Client: The target is nitrate reductase from Paenibacillaceae: MMNDLSVVRSLELPHGYIAAGYVRNYIWDYLHGYHTRTPLNDIDVIYYNKEELDEEVEKKLEQQLKQATGNPLWSVKNQARMHIQNGNRPYLSIQDAISYWPETATAVAITLEADNRISYVCPHGLDDMFECRVRQSPLFKDEAYYQKRVRGKQWEAIWPKLTFIGL

The starting nanobody, numbered sequentially along its chain, is: EVQLVESGGGVVQPGGSLRLSCAASGFTFSDYGMSWVRQAPGKGPEWVSWIDSDGDLIFYADSVKGRFTISRDNSKNTLYLQMNSLRPEDTALYYCATDDNGLRGFRSSSQGTLVTVSS

In silico complex, binder last:
């Protein structure tokens, strides 16, 4: 975790965070007493820069991370451009953007500060994450998509303590 | 046998401070993330804070963020909660937990420590 956060900090991204399943799975691994991280599908890096919306900048940053770490799982997305793909109004911040993510426990992001403290954003709080509850985010309106997504993830096979709301 | 023993509770006025401790034994403390959980009279358990095994990643419930500080000393197998700016709604039985946010798991031997905030 600290190594990944240090590498992301070195990019000096405007409002740069590691988010989503990276954070959620880390906590759920702890809550299940796992001493080795369960496999990740991706490592989601997000940032917010409304002054530079070119997707090629994101791809370049992804390749830098992959080369620096030898890990192919890095994803980099500028949240200032993501509203078009998500069918939303332009986002105002990282916190605003992730508040629309499908699960409350997924809407979490962490960053390594200059003083080596880890800070975080969590627009829907952390209760569902720490109580092992999978819940549709209040601002995510597509219930059918949420249900299909969660059923397809098979999270209960990895984390049997999870309970699922709205299925 | 996993054991968690909380201490440091007491009666304090609104705006006051307390420091809770949780002494751990019977497992490798430095391998586990730790939580503080509280249960107010007549209510269910409420997660308060969590800290990872190295003390690097820390989360707080919104209700205590900015007022409470979780920490750990792995050399002493001890978890701490510094509670500042206490409010009457912080009145609860406080206990620590290792791998469940205080609802299940290793806590069968935990008694908790009572914090009462009243004028």
């Amino acid at each position: 975790m600290m190594n990944d956060l240090s590498v992301v900090r070195s990019l000096e991204l405007p409002h740069g965070y590691i988010a989503a399943g990276y954070v959620r799975n880390y906590i759920w691994d702890y809550l299940h007493g796992y001493h080795t991280r369960t496999p990740l599908n991706d490592i989601d890096v997000i940032y917010y820069n409304k002054e530079e919306l070119d997707e090629e900048v994101e791809k370049k940053l992804e390749q830098q991370l992959k080369q620096a770490t030898g890990n192919p799982l890095w994803s980099v997305k500028n949240q200032a451009r993501m509203h078009i793909q998500n069918g939303n109004r332009p986002y105002l911040s990282i916190q605003d953007a992730i508040s629309y993510w499908p699960e409350t426990a997924t809407a979490v992001a962490i960053t390594l500060e200059a003083d080596n403290r880890i800070s975080y954003v969590c627009p829907h709080g952390l209760d569902d994450m720490f109580e092992c509850r999978v819940r549709q985010s209040p601002l995510f309106k597509d219930e059918a998509y949420y249900q299909k997504r969660v059923r397809g993830k098979q999270w209960e096979a990895i984390w049997p303590k999870l309970t699922f709301i709205g299925l | 046998e996993v054991q968690l023993v909380e201490s440091g509770g007491g009666v304090v006025q609104p705006g006051g401070s307390l420091r809770l401790s949780c002494a751990a034994s019977g497992f490798t403390f430095s391998d586990y993330g730790m939580s503080w959980v509280r249960q107010a009279p007549g209510k269910g358990p409420e997660w308060v804070s969590w800290i990872d095994s190295d003390g690097d990643l820390i989360f707080y419930a919104d209700s205590v963020k900015g007022r409470f500080t979780i920490s750990r000393d792995n050399s002493k197998n001890t978890l701490y909660l510094q509670m500042n700016s206490l409010r009457p709604e912080d009145t609860a039985l406080y206990y620590c937990a290792t791998d469940d946010n205080g609802l299940r798991g290793f806590r069968s031997s935990s008694q908790g420590t009572l914090v009462t905030v009243s004028s």

Consultant: Every structure and binding outcome here is a computational prediction, and none has been measured.

Client: How does L103P alter the way the binder recognises the target?

Consultant: Predicted recognition worsens, so the starting design remains the current lead. Neither leucine nor proline at binder position 103 keeps a steady hold on the target, so the contacts don't explain the drop.

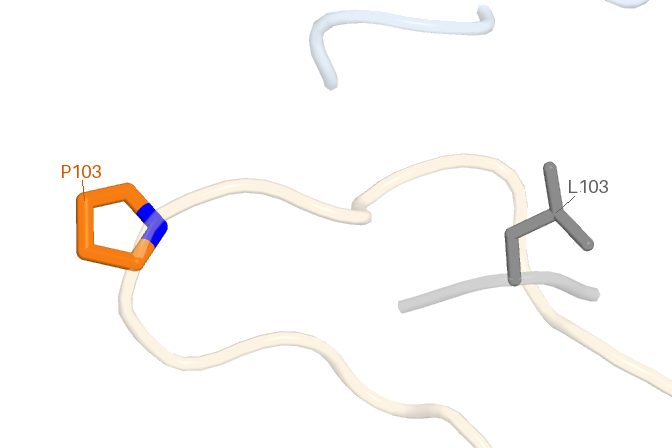
L103P, with the old binder laid onto the new pose, the old side chain gray and the new one orange; target residues, blue in close-ups, are too distant to draw here. The close-ups each come from a single predicted structure, whose polar contacts are dashed; the text counts only contacts that most of the models share.

Client: Does F59I weaken or strengthen the association?

Consultant: It is predicted to weaken it greatly. Binder F59 sits in a hydrophobic patch formed by target I27, I110, Y120, L126 and F130, and with isoleucine the binder can't be placed reliably. Isoleucine is also hydrophobic, but it is shorter and branches next to the backbone, so it may fill this space poorly.

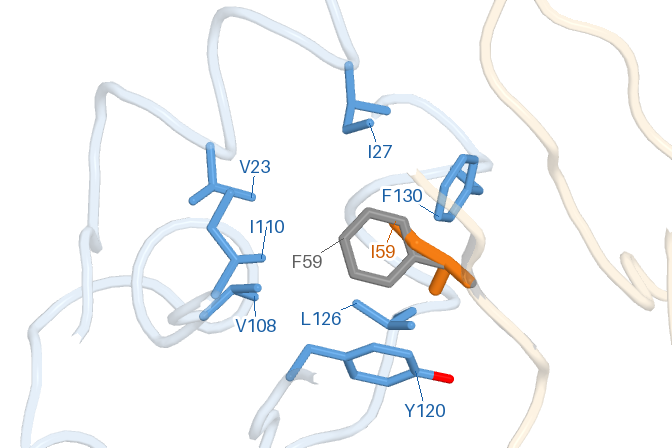
F59I laid onto the earlier pose, with target I27, I110, Y120, L126 and F130.

Client: I'm deciding whether to order G33S. Does it bind better or worse than the current lead?

Consultant: Worse; predicted binding drops. Binder G33 only grazes target Y30, whereas serine rests against it. The added contact brings no benefit, perhaps because it crowds the ring or partly buries a hydroxyl without a partner.

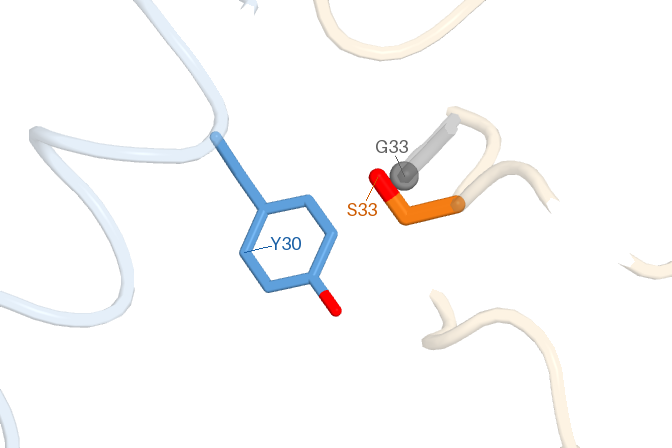
Binder substitution G33S beside target Y30.

Client: What does D99N do to recognition?

Consultant: Modelled recognition worsens. Binder D99 has a backbone hydrogen bond with target K161, while asparagine merely brushes that lysine and the target stretch from Y30 to G33. A negative charge near the lysine plausibly helps position this binder loop, and the neutral amide would lose that attraction.

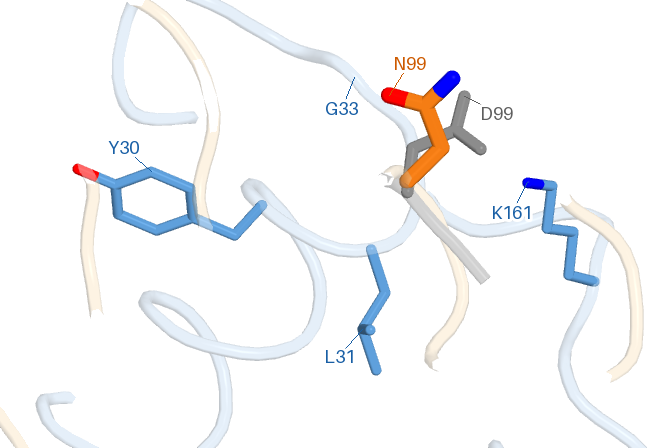
D99N with target Y30, L31, G33 and K161.

Client: Is the association stronger or weaker with N101Y?

Consultant: Weaker, by prediction. Binder N101 lies against target F130 and E131, but tyrosine finds no lasting contact. The larger ring may not fit where the small amide sits.

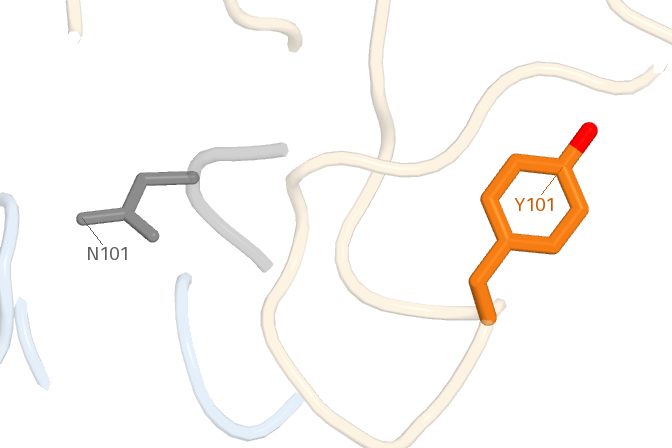
N101Y, with the old binder laid onto the new pose and no target residue near enough to draw.

Client: Would F59Y bind better or worse than the current lead?

Consultant: Far worse; expected binding falls sharply. The design has no dependable pose. Tyrosine adds only a hydroxyl to binder F59, but that ring is surrounded by largely nonpolar side chains, including target I27, L126 and F130. I infer that the patch has little room or no hydrogen-bonding partner for it.

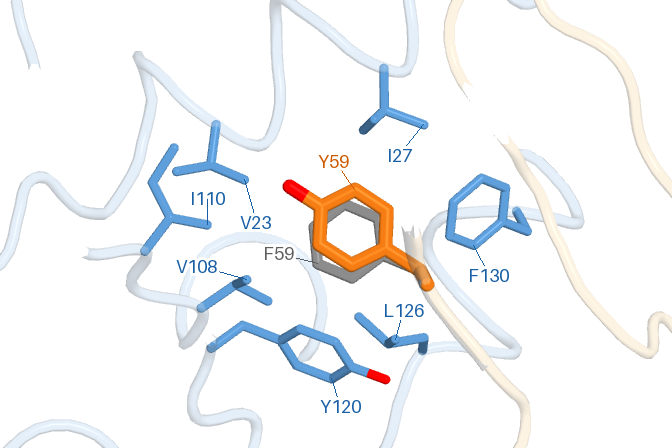
F59Y laid onto the earlier pose, among target I27, I110, Y120, L126 and F130.

Client: How do D52I and S53L together alter recognition?

Consultant: Computed recognition becomes much worse. In the current lead, binder D52 hydrogen-bonds to target Y26, binder S53 does so to target Y30, and both lean on Y30. The hydrophobic replacements can't make side-chain hydrogen bonds, and no convincing pose emerges. Lost polar bonds or added bulk could be responsible, and neither substitution can be blamed separately.

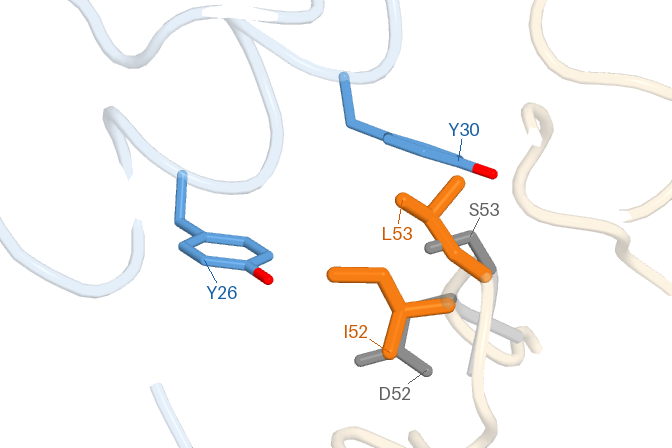
D52I and S53L with target Y26 and Y30.

Client: Does L57E weaken or strengthen the association?

Consultant: It weakens the predicted association severely. Binder L57 nestles against target M1, Y26 and I118, and with glutamate the binder's placement becomes uncertain. Pressing a charge against those greasy side chains probably strips away its water with little in return.

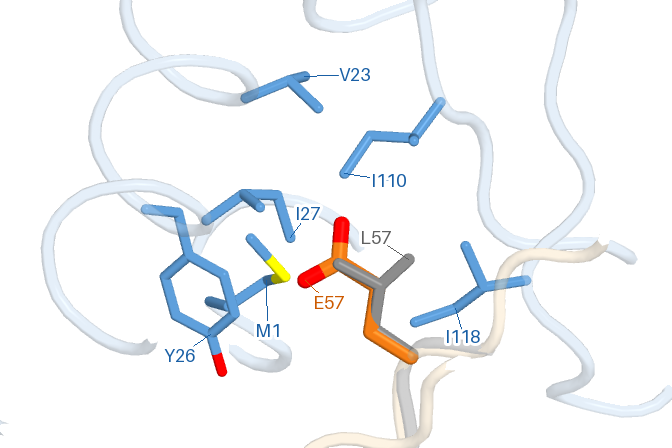
L57E laid onto the earlier pose, with target M1, Y26, I27 and I118.

Client: If I order D56L, should I expect better or worse binding?

Consultant: Worse; modelled binding drops, and the starting design is still the current lead. Either residue at binder position 56 touches target M2, but the variant loses the hydrogen bond between binder D52 and target Y26. The cost may therefore come from disturbing a neighbour.

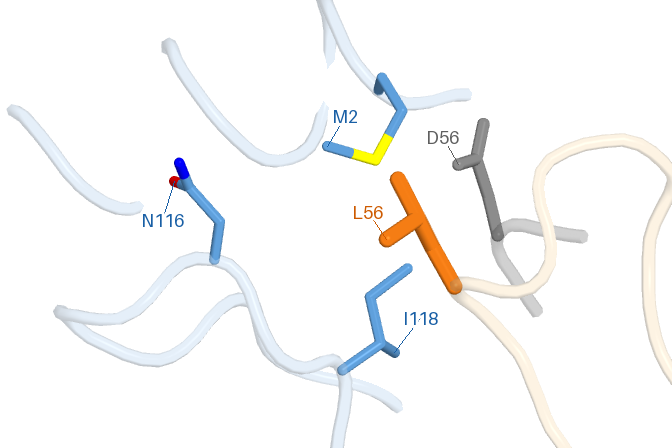
D56L with target M2, N116 and I118.

Client: How does S53G change recognition?

Consultant: Predicted recognition improves, and this design becomes the current lead. Binder S53 both touches and hydrogen-bonds to target Y30. Glycine holds that tyrosine through a backbone hydrogen bond, and binder D52 gains packing against target Y26. Removing the side chain may let the loop settle more closely against the two rings.

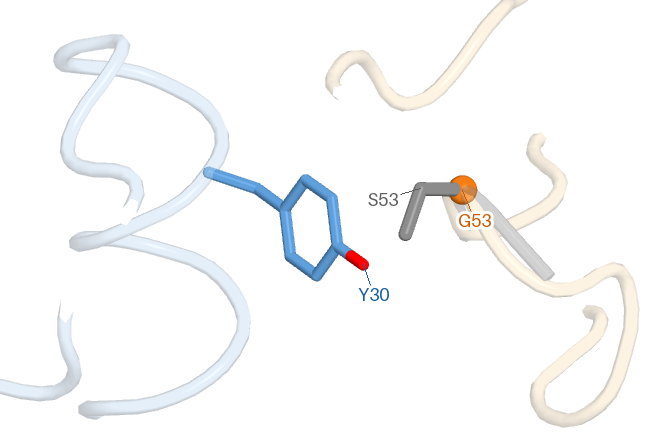
S53G beside target Y30.

Client: With S53G in place, does L103P weaken or strengthen the association?

Consultant: It weakens it in the prediction. Binder L103 just skims target F130, and proline has no stable contact. Binder F59 picks up target V108 elsewhere, but these small changes give no clear reason for the loss.

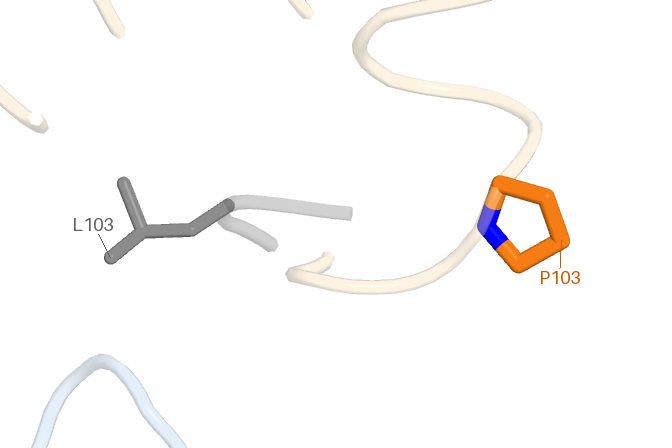
L103P in the S53G design, with the old binder laid onto the new pose and no target residue close enough to show.

Client: Does G53N bind better or worse than the current lead?

Consultant: Much worse; computed binding drops steeply. Asparagine still hydrogen-bonds to target Y30, in place of glycine's backbone bond, and binder F59 gains contact with target I110, so the contacts alone don't account for it. With glycine ahead of serine and far ahead of asparagine, I suspect this turn has little room or favors glycine's backbone freedom.

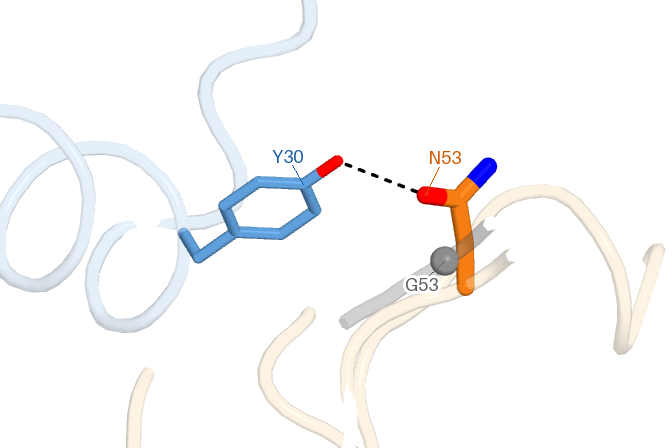
G53N beside target Y30.

Client: How does F59M affect recognition?

Consultant: Modelled recognition improves, so the current lead now carries S53G and F59M. Methionine keeps phenylalanine's contacts with target I27, Y120, L126 and F130. In addition, binder W50 gains packing against target Y26, and binder L57 against target I27. A long, flexible, unbranched side chain may mould to the patch and let its neighbours close in, without isoleucine's branch or tyrosine's hydroxyl.

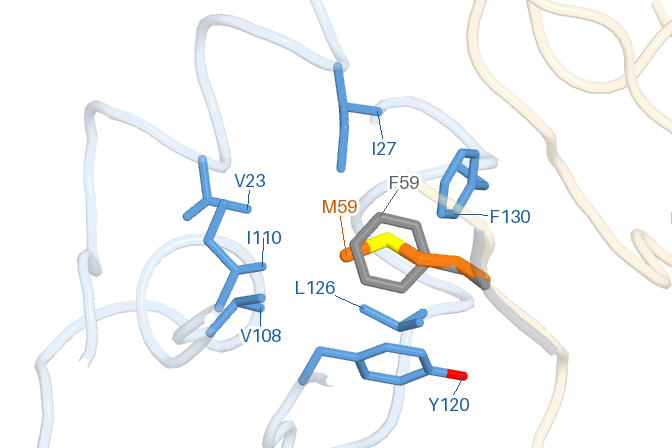
F59M among target I27, Y120, L126 and F130.

Client: On this background, does L103P strengthen or weaken the association?

Consultant: It is predicted to weaken it greatly. Neither residue at binder position 103 engages the target consistently, but the pose shifts and binder W50 loses its contact with target Y26. Proline restricts the backbone, so it may act indirectly through the shape of the loop.

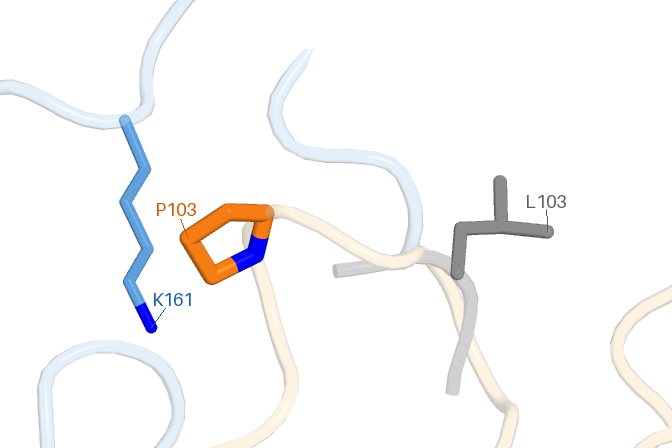
L103P near target K161, with the old binder laid onto the new pose.

Client: I'm considering N101Y on the current lead. Better or worse?

Consultant: Far worse; predicted binding falls heavily. Binder N101 has no persistent target contact in this design, yet tyrosine leaves the binder without a reliable pose. Lost contacts can't explain that, though the bulky ring might disturb the loop.

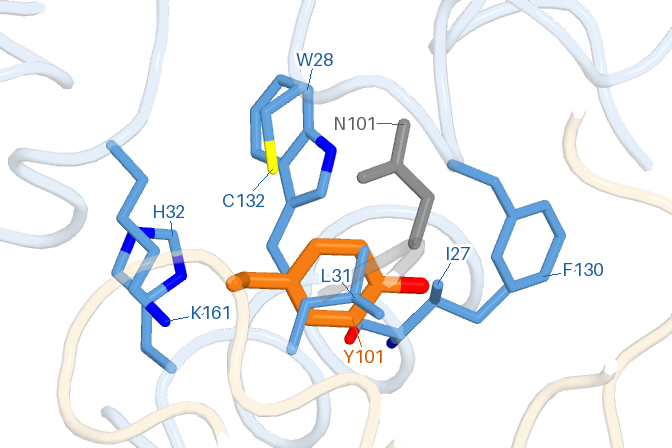
N101Y laid onto the earlier pose, with target W28, L31, H32, F130 and K161.

Client: How do D100A and L103P together alter recognition?

Consultant: Computed recognition improves, and both substitutions join the current lead. Binder D100 only brushes target L31 and K161, and alanine makes no steady contact. Position 103, previously unengaged, now sets its proline against target H32, Y34 and P160. Binder G102 gains a backbone hydrogen bond to target K161, binder R104 meets target P160, and binder Y32 meets target G33.

Proline's nonpolar ring suits that cluster of rings, yet L103P alone is predicted to be far worse on the same background. Perhaps removing the aspartate lets the loop adopt a shape that brings proline to the surface. No design has D100A alone, so I can't say whether it helps without the proline.

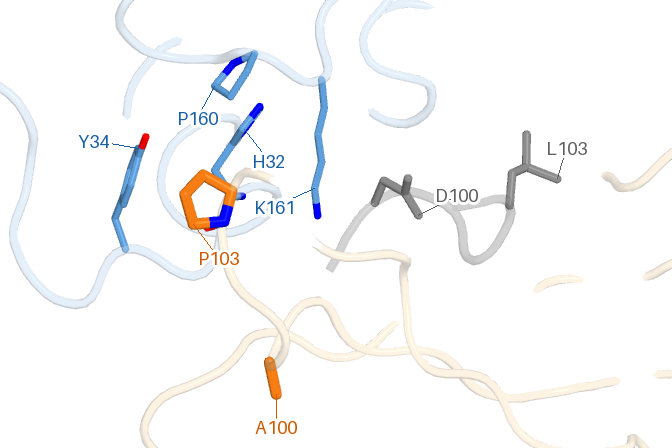
D100A and L103P with target H32, Y34, P160 and K161, the old binder laid onto the new pose.

Client: Does M59G weaken or strengthen the association?

Consultant: It weakens the modelled association drastically, so methionine stays. Glycine removes the side chain that reaches target I27, Y120, L126 and F130, and no trustworthy pose remains. It probably leaves a gap over the hydrophobic patch.

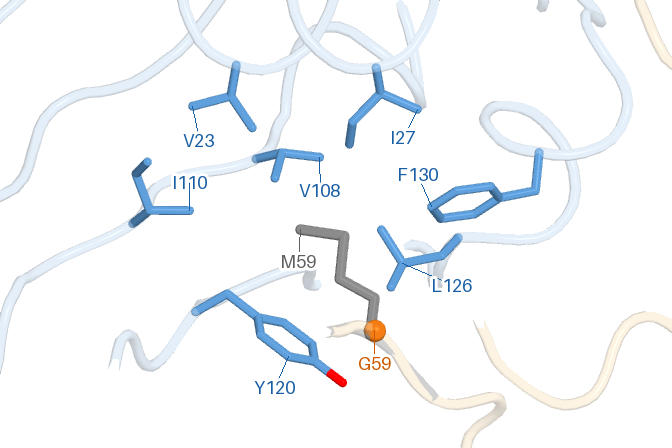
M59G laid onto the earlier pose, with target I27, Y120, L126 and F130.

Client: Which design ranks best overall?

Consultant: The one carrying S53G, F59M, D100A and L103P. It is predicted to bind far better than the start, and its interface is modelled with confidence. Its sequence is: EVQLVESGGGVVQPGGSLRLSCAASGFTFSDYGMSWVRQAPGKGPEWVSWIDGDGDLIMYADSVKGRFTISRDNSKNTLYLQMNSLRPEDTALYYCATDANGPRGFRSSSQGTLVTVSS

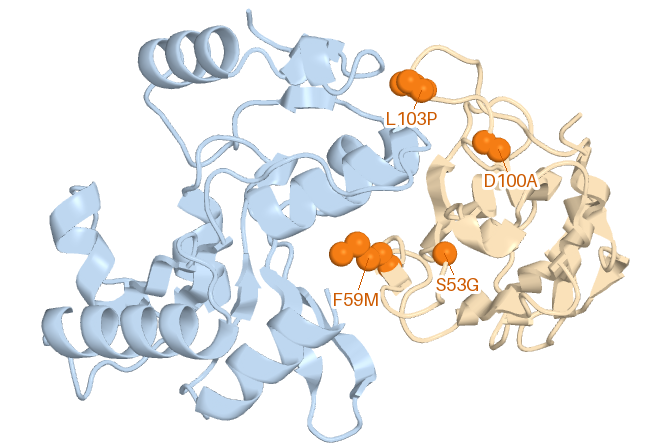
The whole final complex, with the target pale blue, the binder pale orange and the side chains that differ from the start as orange spheres.

Client: What does this target want from a binder?

Consultant: The predictions favor well-fitted hydrophobic side chains over the target patch around I27, Y120, L126 and F130. At binder position 59, methionine does best and phenylalanine comes next, while isoleucine, tyrosine and glycine fare very badly. Nearby, binder position 57 strongly prefers leucine to a charged glutamate. Binder W47, W50, Y60 and K65 also contact this patch, although no substitution tests them.

Around target Y26 and Y30, they favor a compact loop that makes hydrogen bonds, with aspartate at binder position 52 and glycine at 53. Keep binder G33 and D56 too, and avoid added bulk or hydrophobic replacements in that region.

Towards target H32, Y34, P160 and K161, they favor binder A100 and P103 as a pair, along with binder D99, which forms a salt bridge to that lysine in the final model. In this binder loop, the predictions argue against neutralising D99, placing tyrosine at 101, or introducing P103 while D100 remains.